The target is an archaeal protein containing a DUF1699 domain, and the binder is a nanobody.

Target sequence: MKVFKAKRKEDMIAHIREGFTDAEVYITLRPCIDIVVELLENGPNLATIYCPPSLYKLTSDRVRHALEKVGISLEPMGGGAGRPRVYSENDVVEIRKLQKLGHSITRISKELGIPRRTIYYLLRDEDLGTRQP

Starting nanobody: EVQLVESGGGLVQAGGSLRLSCAASGFISSKNIMTWYRQAPGKEREWVAAILSGGRTNYADSVKGRFTISRDNSKNTVYLQMNSLKPEDTAVYYCNVLNDLTEDEEYDYWGQGTQVTVSS

Co-folded model of the target and the binder:
């Protein structure tokens, strides 16, 4: 999962324009048309946009309907006290690489800074093609 | 103030083709979504195809492989190429543009529609 964090729309868009390949993103601003269009144009594999529940509630029906028509899900994630640690396809690839080298889950957890419980969860979903924190 | 004018509708036999145009006048934000909808008599309005200002497209399952949406940003015009037309494609076709109006509000604009009639 790619995370786009910014206080200003222009700063977030500048980061989005660097391009990304993630299927899932987390954004810290209200989903508006400018942000949504930039995400879709610079993320060829994008399927799901996550944002904080408060901003999810502020998202207009026009944006929600437009996302549905372009096949993109908008979902709330995390909450007020802090942003969830988000994990991507690249994390699963690194975990599998270290497993093939014979590293234990405990050693992988320490090397990657990923809790053991999260590693088991990520490996559980690999055959289904889904990601969940 | 944005005005949308659809054109290119008409009567065509099943299996035929038509190309619709939607020309936008007035100011449209550089980041926008242009969409074709259609409405048959006695039915609800149905989404057909969308194109983003950067060129990414999506289609309703019922038209995939037969319809192609495209745009010319220099003319603020979106096109719908409709091939292999079927009687069930008969409808009034509407163009829609969605963009940000303010930082906190989005707005969409609608054309008046163009009639497409496909005879069996």
């Amino acid at each position: 999962m790619k995370v786009f964090k910014a206080k200003r729309k222009e700063d977030m868009i500048a980061h989005i324009r660097e391009g990304f390949t993630d299927a899932e993103v987390y954004i810290t601003l209200r989903p508006c048309i400018d942000i949504v269009v930039e995400l879709l144009e610079n993320g060829p594999n994008l399927a799901t946009i996550y944002c904080p529940p408060s901003l999810y509630k502020l998202t207009s029906d026009r944006v929600r309907h437009a996302l549905e028509k372009v096949g993109i899900s908008l979902e709330p994630m995390g909450g007020g006290a802090g942003r969830p640690r988000v994990y991507s396809e690249n994390d699963v690839v690194e975990i599998r690489k270290l497993q093939k080298l014979g590293h234990s889950i405990t050693r992988i957890s320490k090397e990657l800074g990923i809790p053991r419980r999260t590693i088991y969860y990520l490996l559980r979903d690999e055959d289904l093609g889904t990601r969940q924190p | 103030e944005v005005q949308l004018v659809e054109s290119g509708g008409g009567l065509v036999q099943a299996g035929g083709s038509l190309r619709l145009s939607c020309a936008a006048s007035g100011f449209i934000s550089s980041k926008n979504i242009m969409t074709w909808y259609r409405q048959a008599p006695g039915k609800e309005r149905e989404w057909v195809a969308a194109i983003l200002s950067g060129g990414r497209t999506n289609y309703a399952d019922s038209v995939k492989g037969r319809f192609t949406i495209s745009r010319d940003n220099s003319k603020n015009t979106v096109y719908l190429q409709m091939n292999s037309l079927k009687p069930e494609d008969t409808a009034v076709y509407y163009c829609n543009v969605l963009n940000d109006l303010t930082e906190d509000e989005e707005y969409d604009y609608w054309g008046q529609g163009t009639q497409v009639t496909v005879s069996s």

The site is largely helical. It combines the target's nonpolar I33, V37, L40, V63 and V70 with acidic D34, E38 and E41 and basic R30, R62 and K69. Numbering runs sequentially along each chain rather than following an antibody scheme. All structures and binding outcomes here are computed, not measured. Each candidate makes substitutions in the current lead, initially the starting nanobody, and is compared with it.

## Candidate 1

D104Y replaces a CDR3 aspartate that grazes target R30. True or false: this variant is predicted to outperform the starting nanobody.

False, it is predicted to underperform badly. The tyrosine only brushes target R62, and the binder settles differently, with its K31 losing close contact with target D34, V37 and E38. That loss may explain the result.

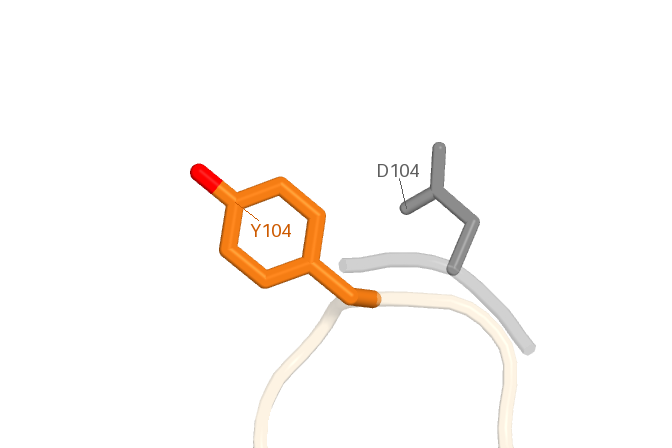
D104Y, with no target residue near enough to draw, follows the close-up colours of gray for old side chains, orange for new and blue for the target. Throughout, dashed lines are the polar contacts of just the one model drawn; the description keeps to bonds found in a majority of the models.

## Candidate 2

N99S/D100E alters CDR3. Binder N99 skims target I33, while D100 rests against target C32 and I33 and hydrogen-bonds to the backbone of I33 and D34. Is predicted binding lost?

Yes, it declines sharply. S99 remains marginal. E100 forms a salt bridge with target K9 but lacks the backbone bonds, perhaps because it is too long, though neither substitution is tested alone.

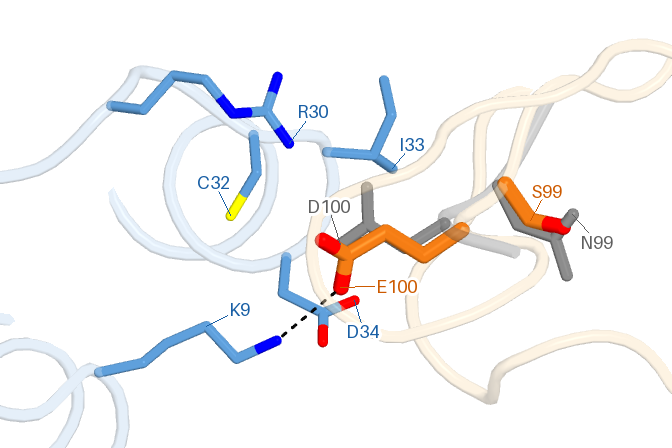
N99S/D100E is shown with target K9, R30, C32, I33 and D34.

## Candidate 3

K31R/L52T changes CDR1 and CDR2. Binder K31 lies along target D34, V37 and E38 and pairs with E38 and E41, while L52 contacts target V37 and L40. Is predicted binding diminished?

No, it is enhanced, and this becomes the current lead. R31 reaches target I13 and forms salt bridges with D34 and E38, while T52 hardly meets target L40. Arginine's broad charged tip plausibly suits this acidic patch, but the credit belongs to the pair.

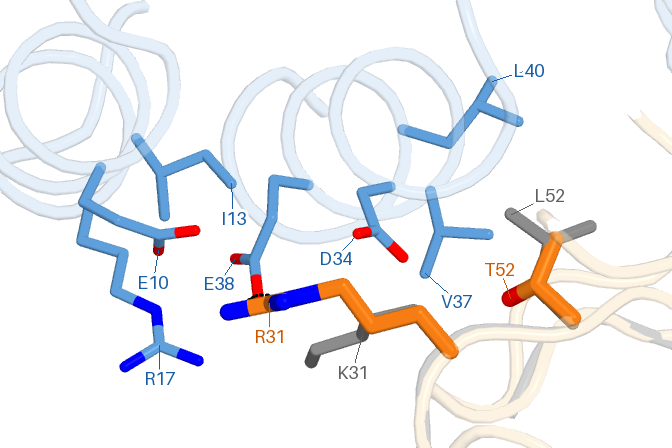
K31R/L52T is shown with target I13, D34, V37, E38 and L40.

## Candidate 4

D100P replaces the CDR3 aspartate that bonds to the backbone of target I33 and D34. True or false: the variant is expected to bind better than the current lead.

False, it is expected to do far worse. Proline contacts target V37 instead, the binder repositions, and its R31 loses the salt bridge to target D34. Proline's side chain cannot hydrogen-bond, and its ring may also distort the loop.

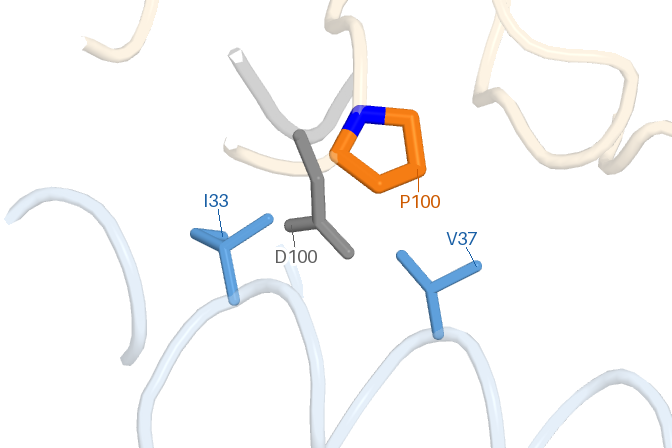
D100P is overlaid in the new pose with target I33 and V37.

## Candidate 5

D100G removes that same side chain, which lies against target C32 and I33 and close to the like charge of D34. Is binding lost in the prediction?

Yes, it falls steeply. Glycine scarcely reaches target I33, and binder E106 loses contact with target R62. Aspartate's backbone bonds and close fit apparently outweigh any repulsion from target D34.

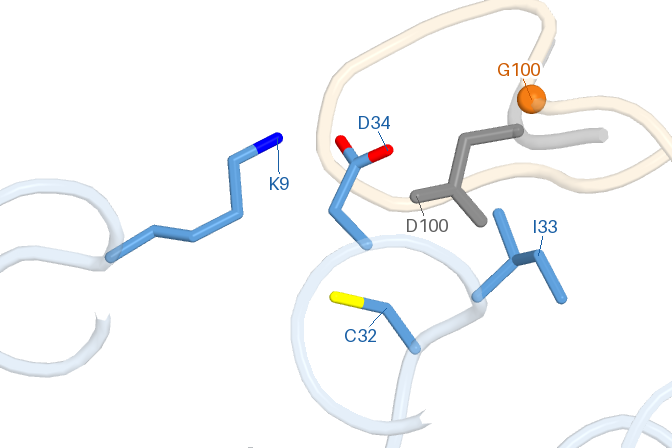
D100G is shown with target K9, C32, I33 and D34.

## Candidate 6

R56N shortens a CDR2 residue that leans against target L40. Is modelled binding diminished?

Yes, greatly. N56 hydrogen-bonds to the backbone of target L40 and E41, but the binder moves and its R31 loses close contact with target D34 and E38. The new bonds seem to come at the expense of a better overall fit.

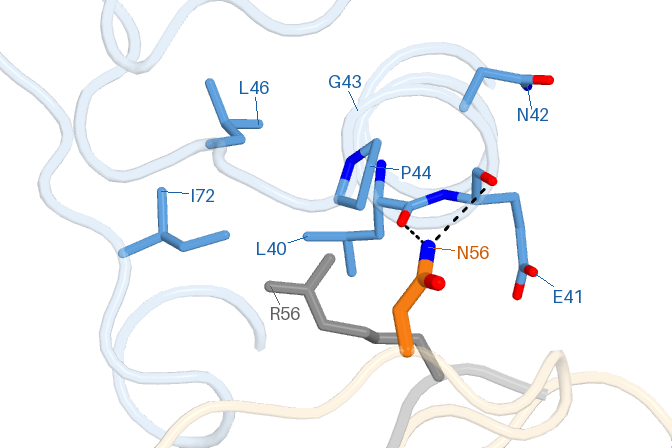
R56N is shown with target L40, E41, G43 and P44.

## Candidate 7

N99Q/D104Y changes CDR3 residues that lightly touch target I33 and R30, respectively. True or false: this variant is predicted to outperform the current lead.

True, it is predicted to outperform it and becomes the lead. Q99 still only skims target I33, while Y104 makes a backbone hydrogen bond with target R30. These contacts explain little. D104Y fared poorly alone in the starting nanobody, so its effect may depend on Q99 or the earlier K31R/L52T.

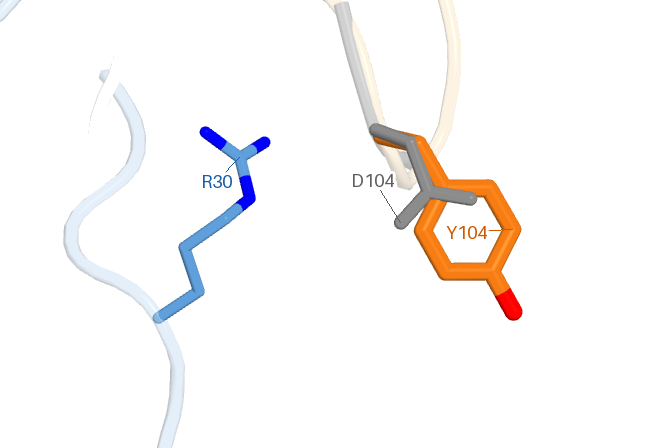
D104Y is shown with target R30.

## Candidate 8

D100F/E106F makes CDR3 more aromatic. Binder D100 bonds to the backbone of target I33 and D34, while E106 pairs with target R30, hydrogen-bonds to S60 and contacts I33 and V63. Is predicted binding lost?

Yes, it drops heavily. F100 meets target I33 and V37, and F106 meets target I33, R62 and V63. The binder is displaced and the old polar bonds vanish. Losing D100 could be enough to explain this, leaving the effect of F106 uncertain.

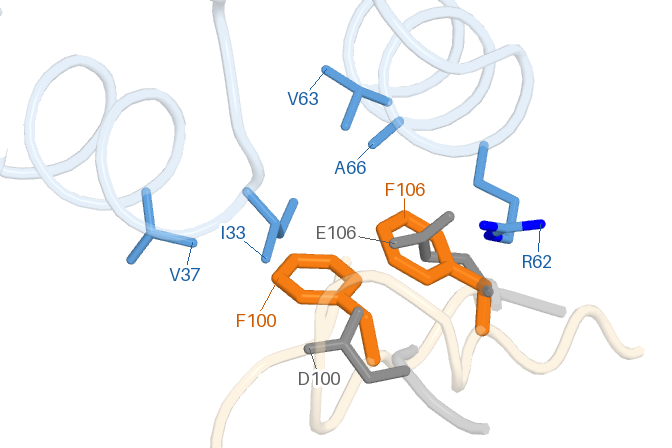
D100F/E106F is overlaid in the new pose with target I33, V37, R62 and V63.

## Candidate 9

D100K/Y107N reverses the charge of the CDR3 residue bonded to the backbone of target I33 and D34, and replaces a tyrosine that grazes target R62. Is computed binding diminished?

Yes, it is diminished. N107 gains a hydrogen bond to target R62, but K100 loses the backbone bonds and approaches the like charge of target K9. Lysine probably fits poorly here, although the two effects cannot be separated.

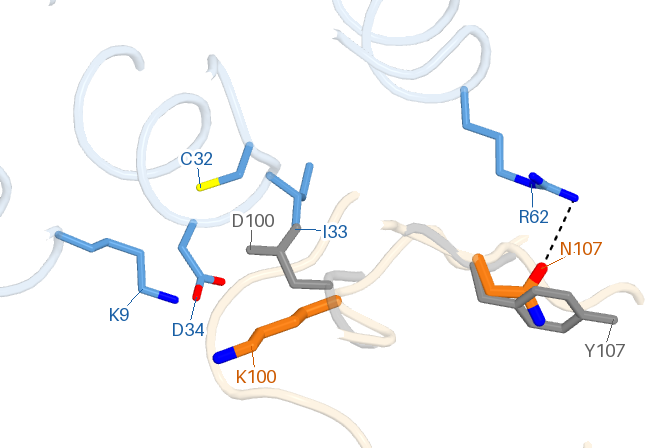
D100K/Y107N is shown with target K9, I33, D34 and R62.

## Candidate 10

S53A/R56E alters CDR2, where S53 brushes target V37 and R56 rests against target L40. True or false: the variant is expected to surpass the current lead.

False, it is expected to fall far short. A53 just reaches target E41, and E56 leaves target L40 to lie against E41. Binder T35, Y37 and N58 also lose contacts with target K69. Bringing two acids together may hurt, but S53A could contribute too.

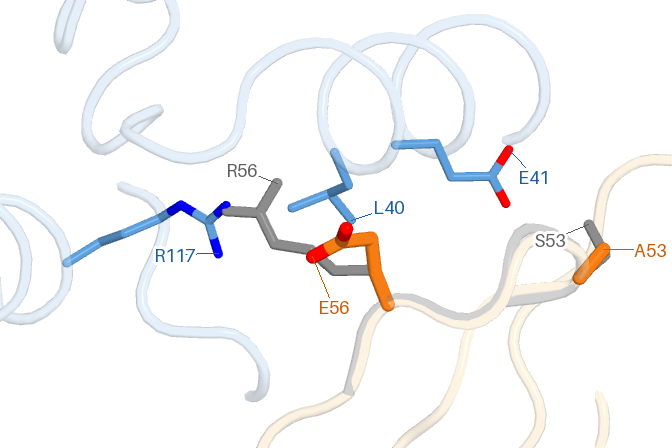
S53A/R56E is overlaid in the new pose with target L40, E41 and R117.

## Candidate 11

N58F replaces a CDR2 asparagine that contacts target K69 and V70 and hydrogen-bonds to the K69 backbone. Is predicted binding lost?

No, it is gained, making this the current lead. F58 sits against target L40 and V70, and binder T52 now engages target L40 and E41. Covering this nonpolar patch seems to outweigh the lost bonds to target K69 and the lost salt bridge between binder R31 and target D34.

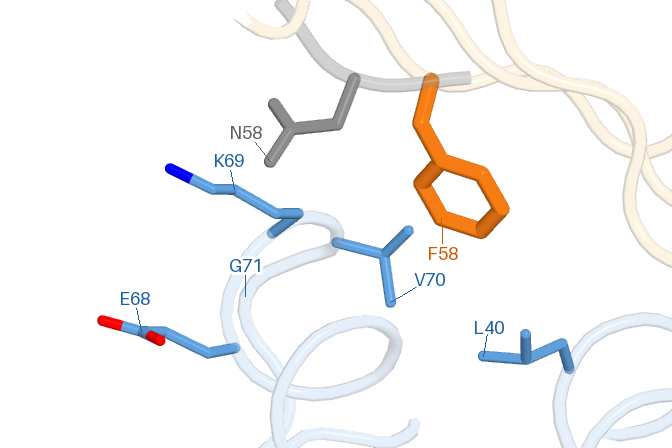
N58F is shown with target L40, K69 and V70.

## Candidate 12

F58R puts a charged side chain in place of the ring touching target L40 and V70. Is modelled binding diminished?

Yes, it is weaker. R58 contacts target V70 and bonds to its backbone, but both it and binder T52 lose their fit against target L40. Other polar bonds to target D34 and K69 fail to compensate. As with asparagine, hydrogen bonding here appears less valuable than covering L40.

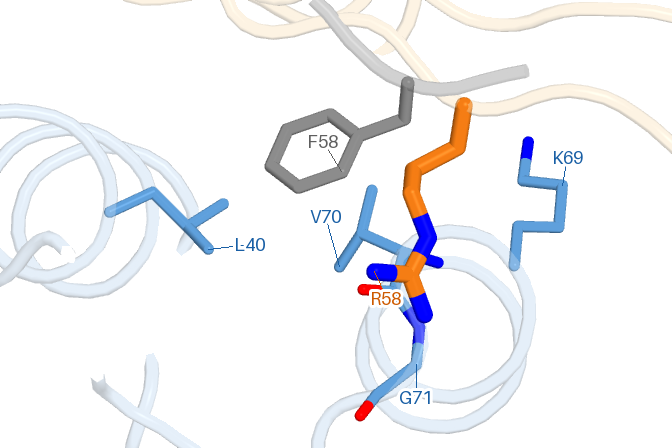
F58R is shown with target L40, K69, V70 and G71.

## Candidate 13

R31L/I33P changes CDR1. Binder R31 now pairs with target E10 and E38 and lies along I13, D34 and V37, while binder I33 contacts target V37. True or false: this variant is predicted to outperform the current lead.

False, it is predicted to do far worse. P33 keeps the contact, but L31 only grazes target R17, V37 and E38. The missing salt bridges are a likely cause, though proline may also disturb the loop.

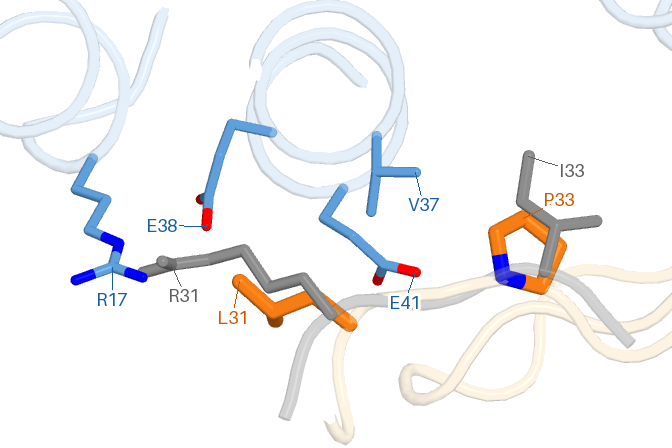
R31L/I33P is overlaid in the new pose with target R17, V37, E38 and E41.

## Candidate 14

R31G/L98W removes the CDR1 arginine paired with target E10 and E38 and enlarges a CDR3 leucine touching target I33 and R62. Is computed binding lost?

Yes, it declines severely. G31 retains only faint contacts. W98 extends to target V63, but binder Y107 loses contact with target R62. Tryptophan apparently cannot make up for the missing arginine, and may itself crowd the interface.

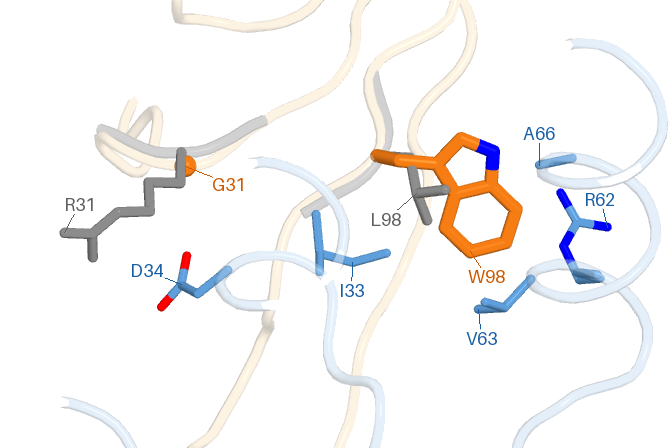
R31G/L98W is overlaid in the new pose with target I33, D34, R62 and V63.

## Candidate 15

R31M/L98Y again replaces the arginine paired with target E10 and E38 and the leucine against target I33 and R62. Is predicted binding diminished?

Yes, by a wide margin, and the complex is too uncertain to assign new contacts. Methionine is long but uncharged, so the result is consistent with a need for positive charge at binder position 31. The tyrosine could also be responsible.

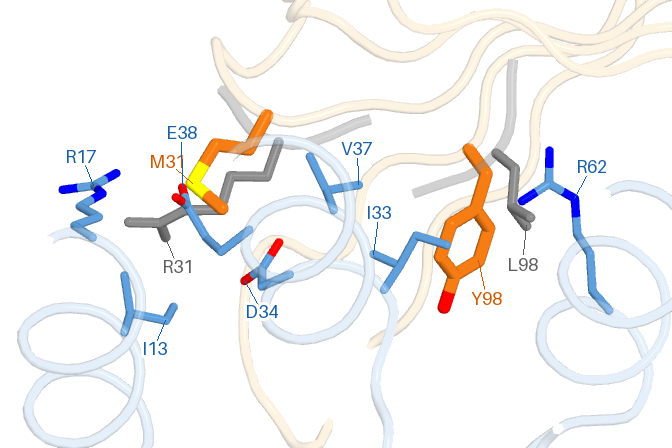
R31M/L98Y is shown with target I13, I33, D34, E38 and R62.

## Candidate 16

E106V replaces a CDR3 glutamate that pairs with target R30, hydrogen-bonds to S60 and contacts C32, I33 and V63. True or false: the variant is expected to beat the current lead.

False, the two are expected to roughly tie, and the lead stays. V106 nestles against target I33, S60, R62 and V63 and makes a backbone hydrogen bond with R62. This fit plausibly offsets the lost salt bridge.

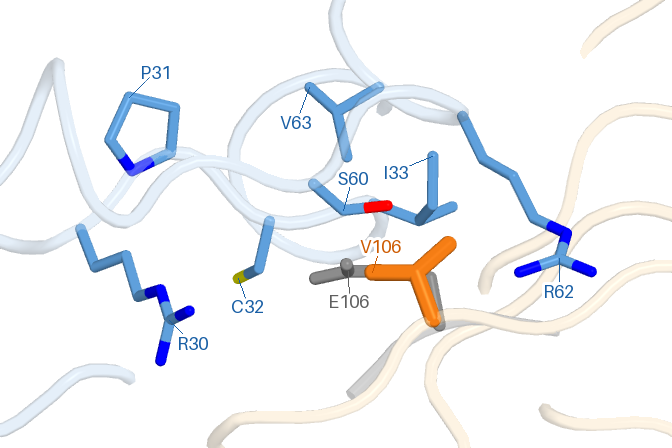
E106V is shown with target R30, I33, S60, R62 and V63.

## Candidate 17

G54K/Y104E changes a CDR2 glycine whose backbone bonds to target E41 and a CDR3 tyrosine that now only grazes target R30. Is predicted binding lost?

No, it is roughly preserved, and the lead is unchanged. K54 keeps the backbone bond and lies against target E41, but nears the like charge of target R17. E104 makes a backbone hydrogen bond with target R30. The effects may be small or may cancel.

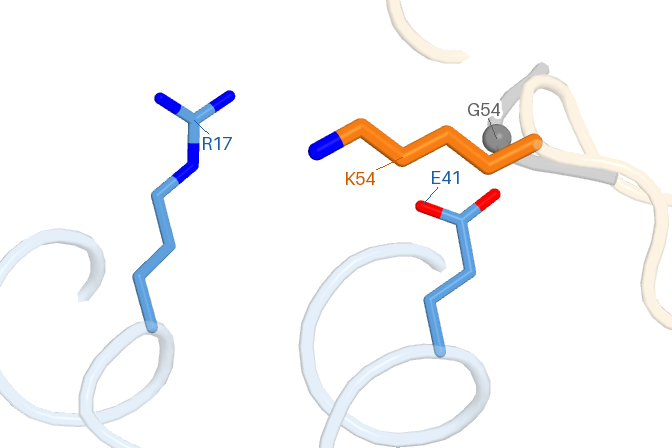
G54K is shown with target R17 and E41.

## What the predictions favor

The best design is candidate 11, carrying K31R/L52T/N58F/N99Q/D104Y. It is predicted to bind far better than the starting nanobody, with a confidently modelled interface.

Final nanobody: EVQLVESGGGLVQAGGSLRLSCAASGFISSRNIMTWYRQAPGKEREWVAAITSGGRTFYADSVKGRFTISRDNSKNTVYLQMNSLKPEDTAVYYCNVLQDLTEYEEYDYWGQGTQVTVSS

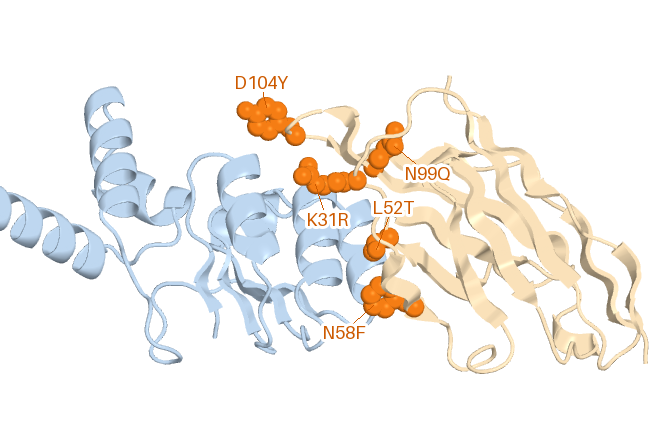
The final complex shows the target in pale blue, the binder in pale orange and side chains that differ from the start as orange spheres.

The predictions favor a binder that covers the target's nonpolar patches and matches the polar groups around them. Aspartate at binder position 100 has the strongest support: it bonds to the backbone of target I33 and D34, and every candidate replacing it does worse. Arginine at binder position 31 suits the acidic patch around target E10, D34 and E38, although it is only ever changed alongside another residue.

In CDR2, phenylalanine at 58 is favored over asparagine or arginine for covering target L40 and V70. Arginine at 56 is worth keeping beside target L40, while binder T52 and the backbone at 54 engage target E41. In CDR3, L98, Y107 and D108 meet target R62. Binder position 106 accepts glutamate or valine, and the preference at 104 seems to depend on context.

The predictions argue against replacing binder D100, removing the charge at 31, or putting asparagine or glutamate at 56. Larger rings at 98 remain unproven. Above all, a new hydrogen bond or salt bridge seems a poor trade when it costs these established contacts.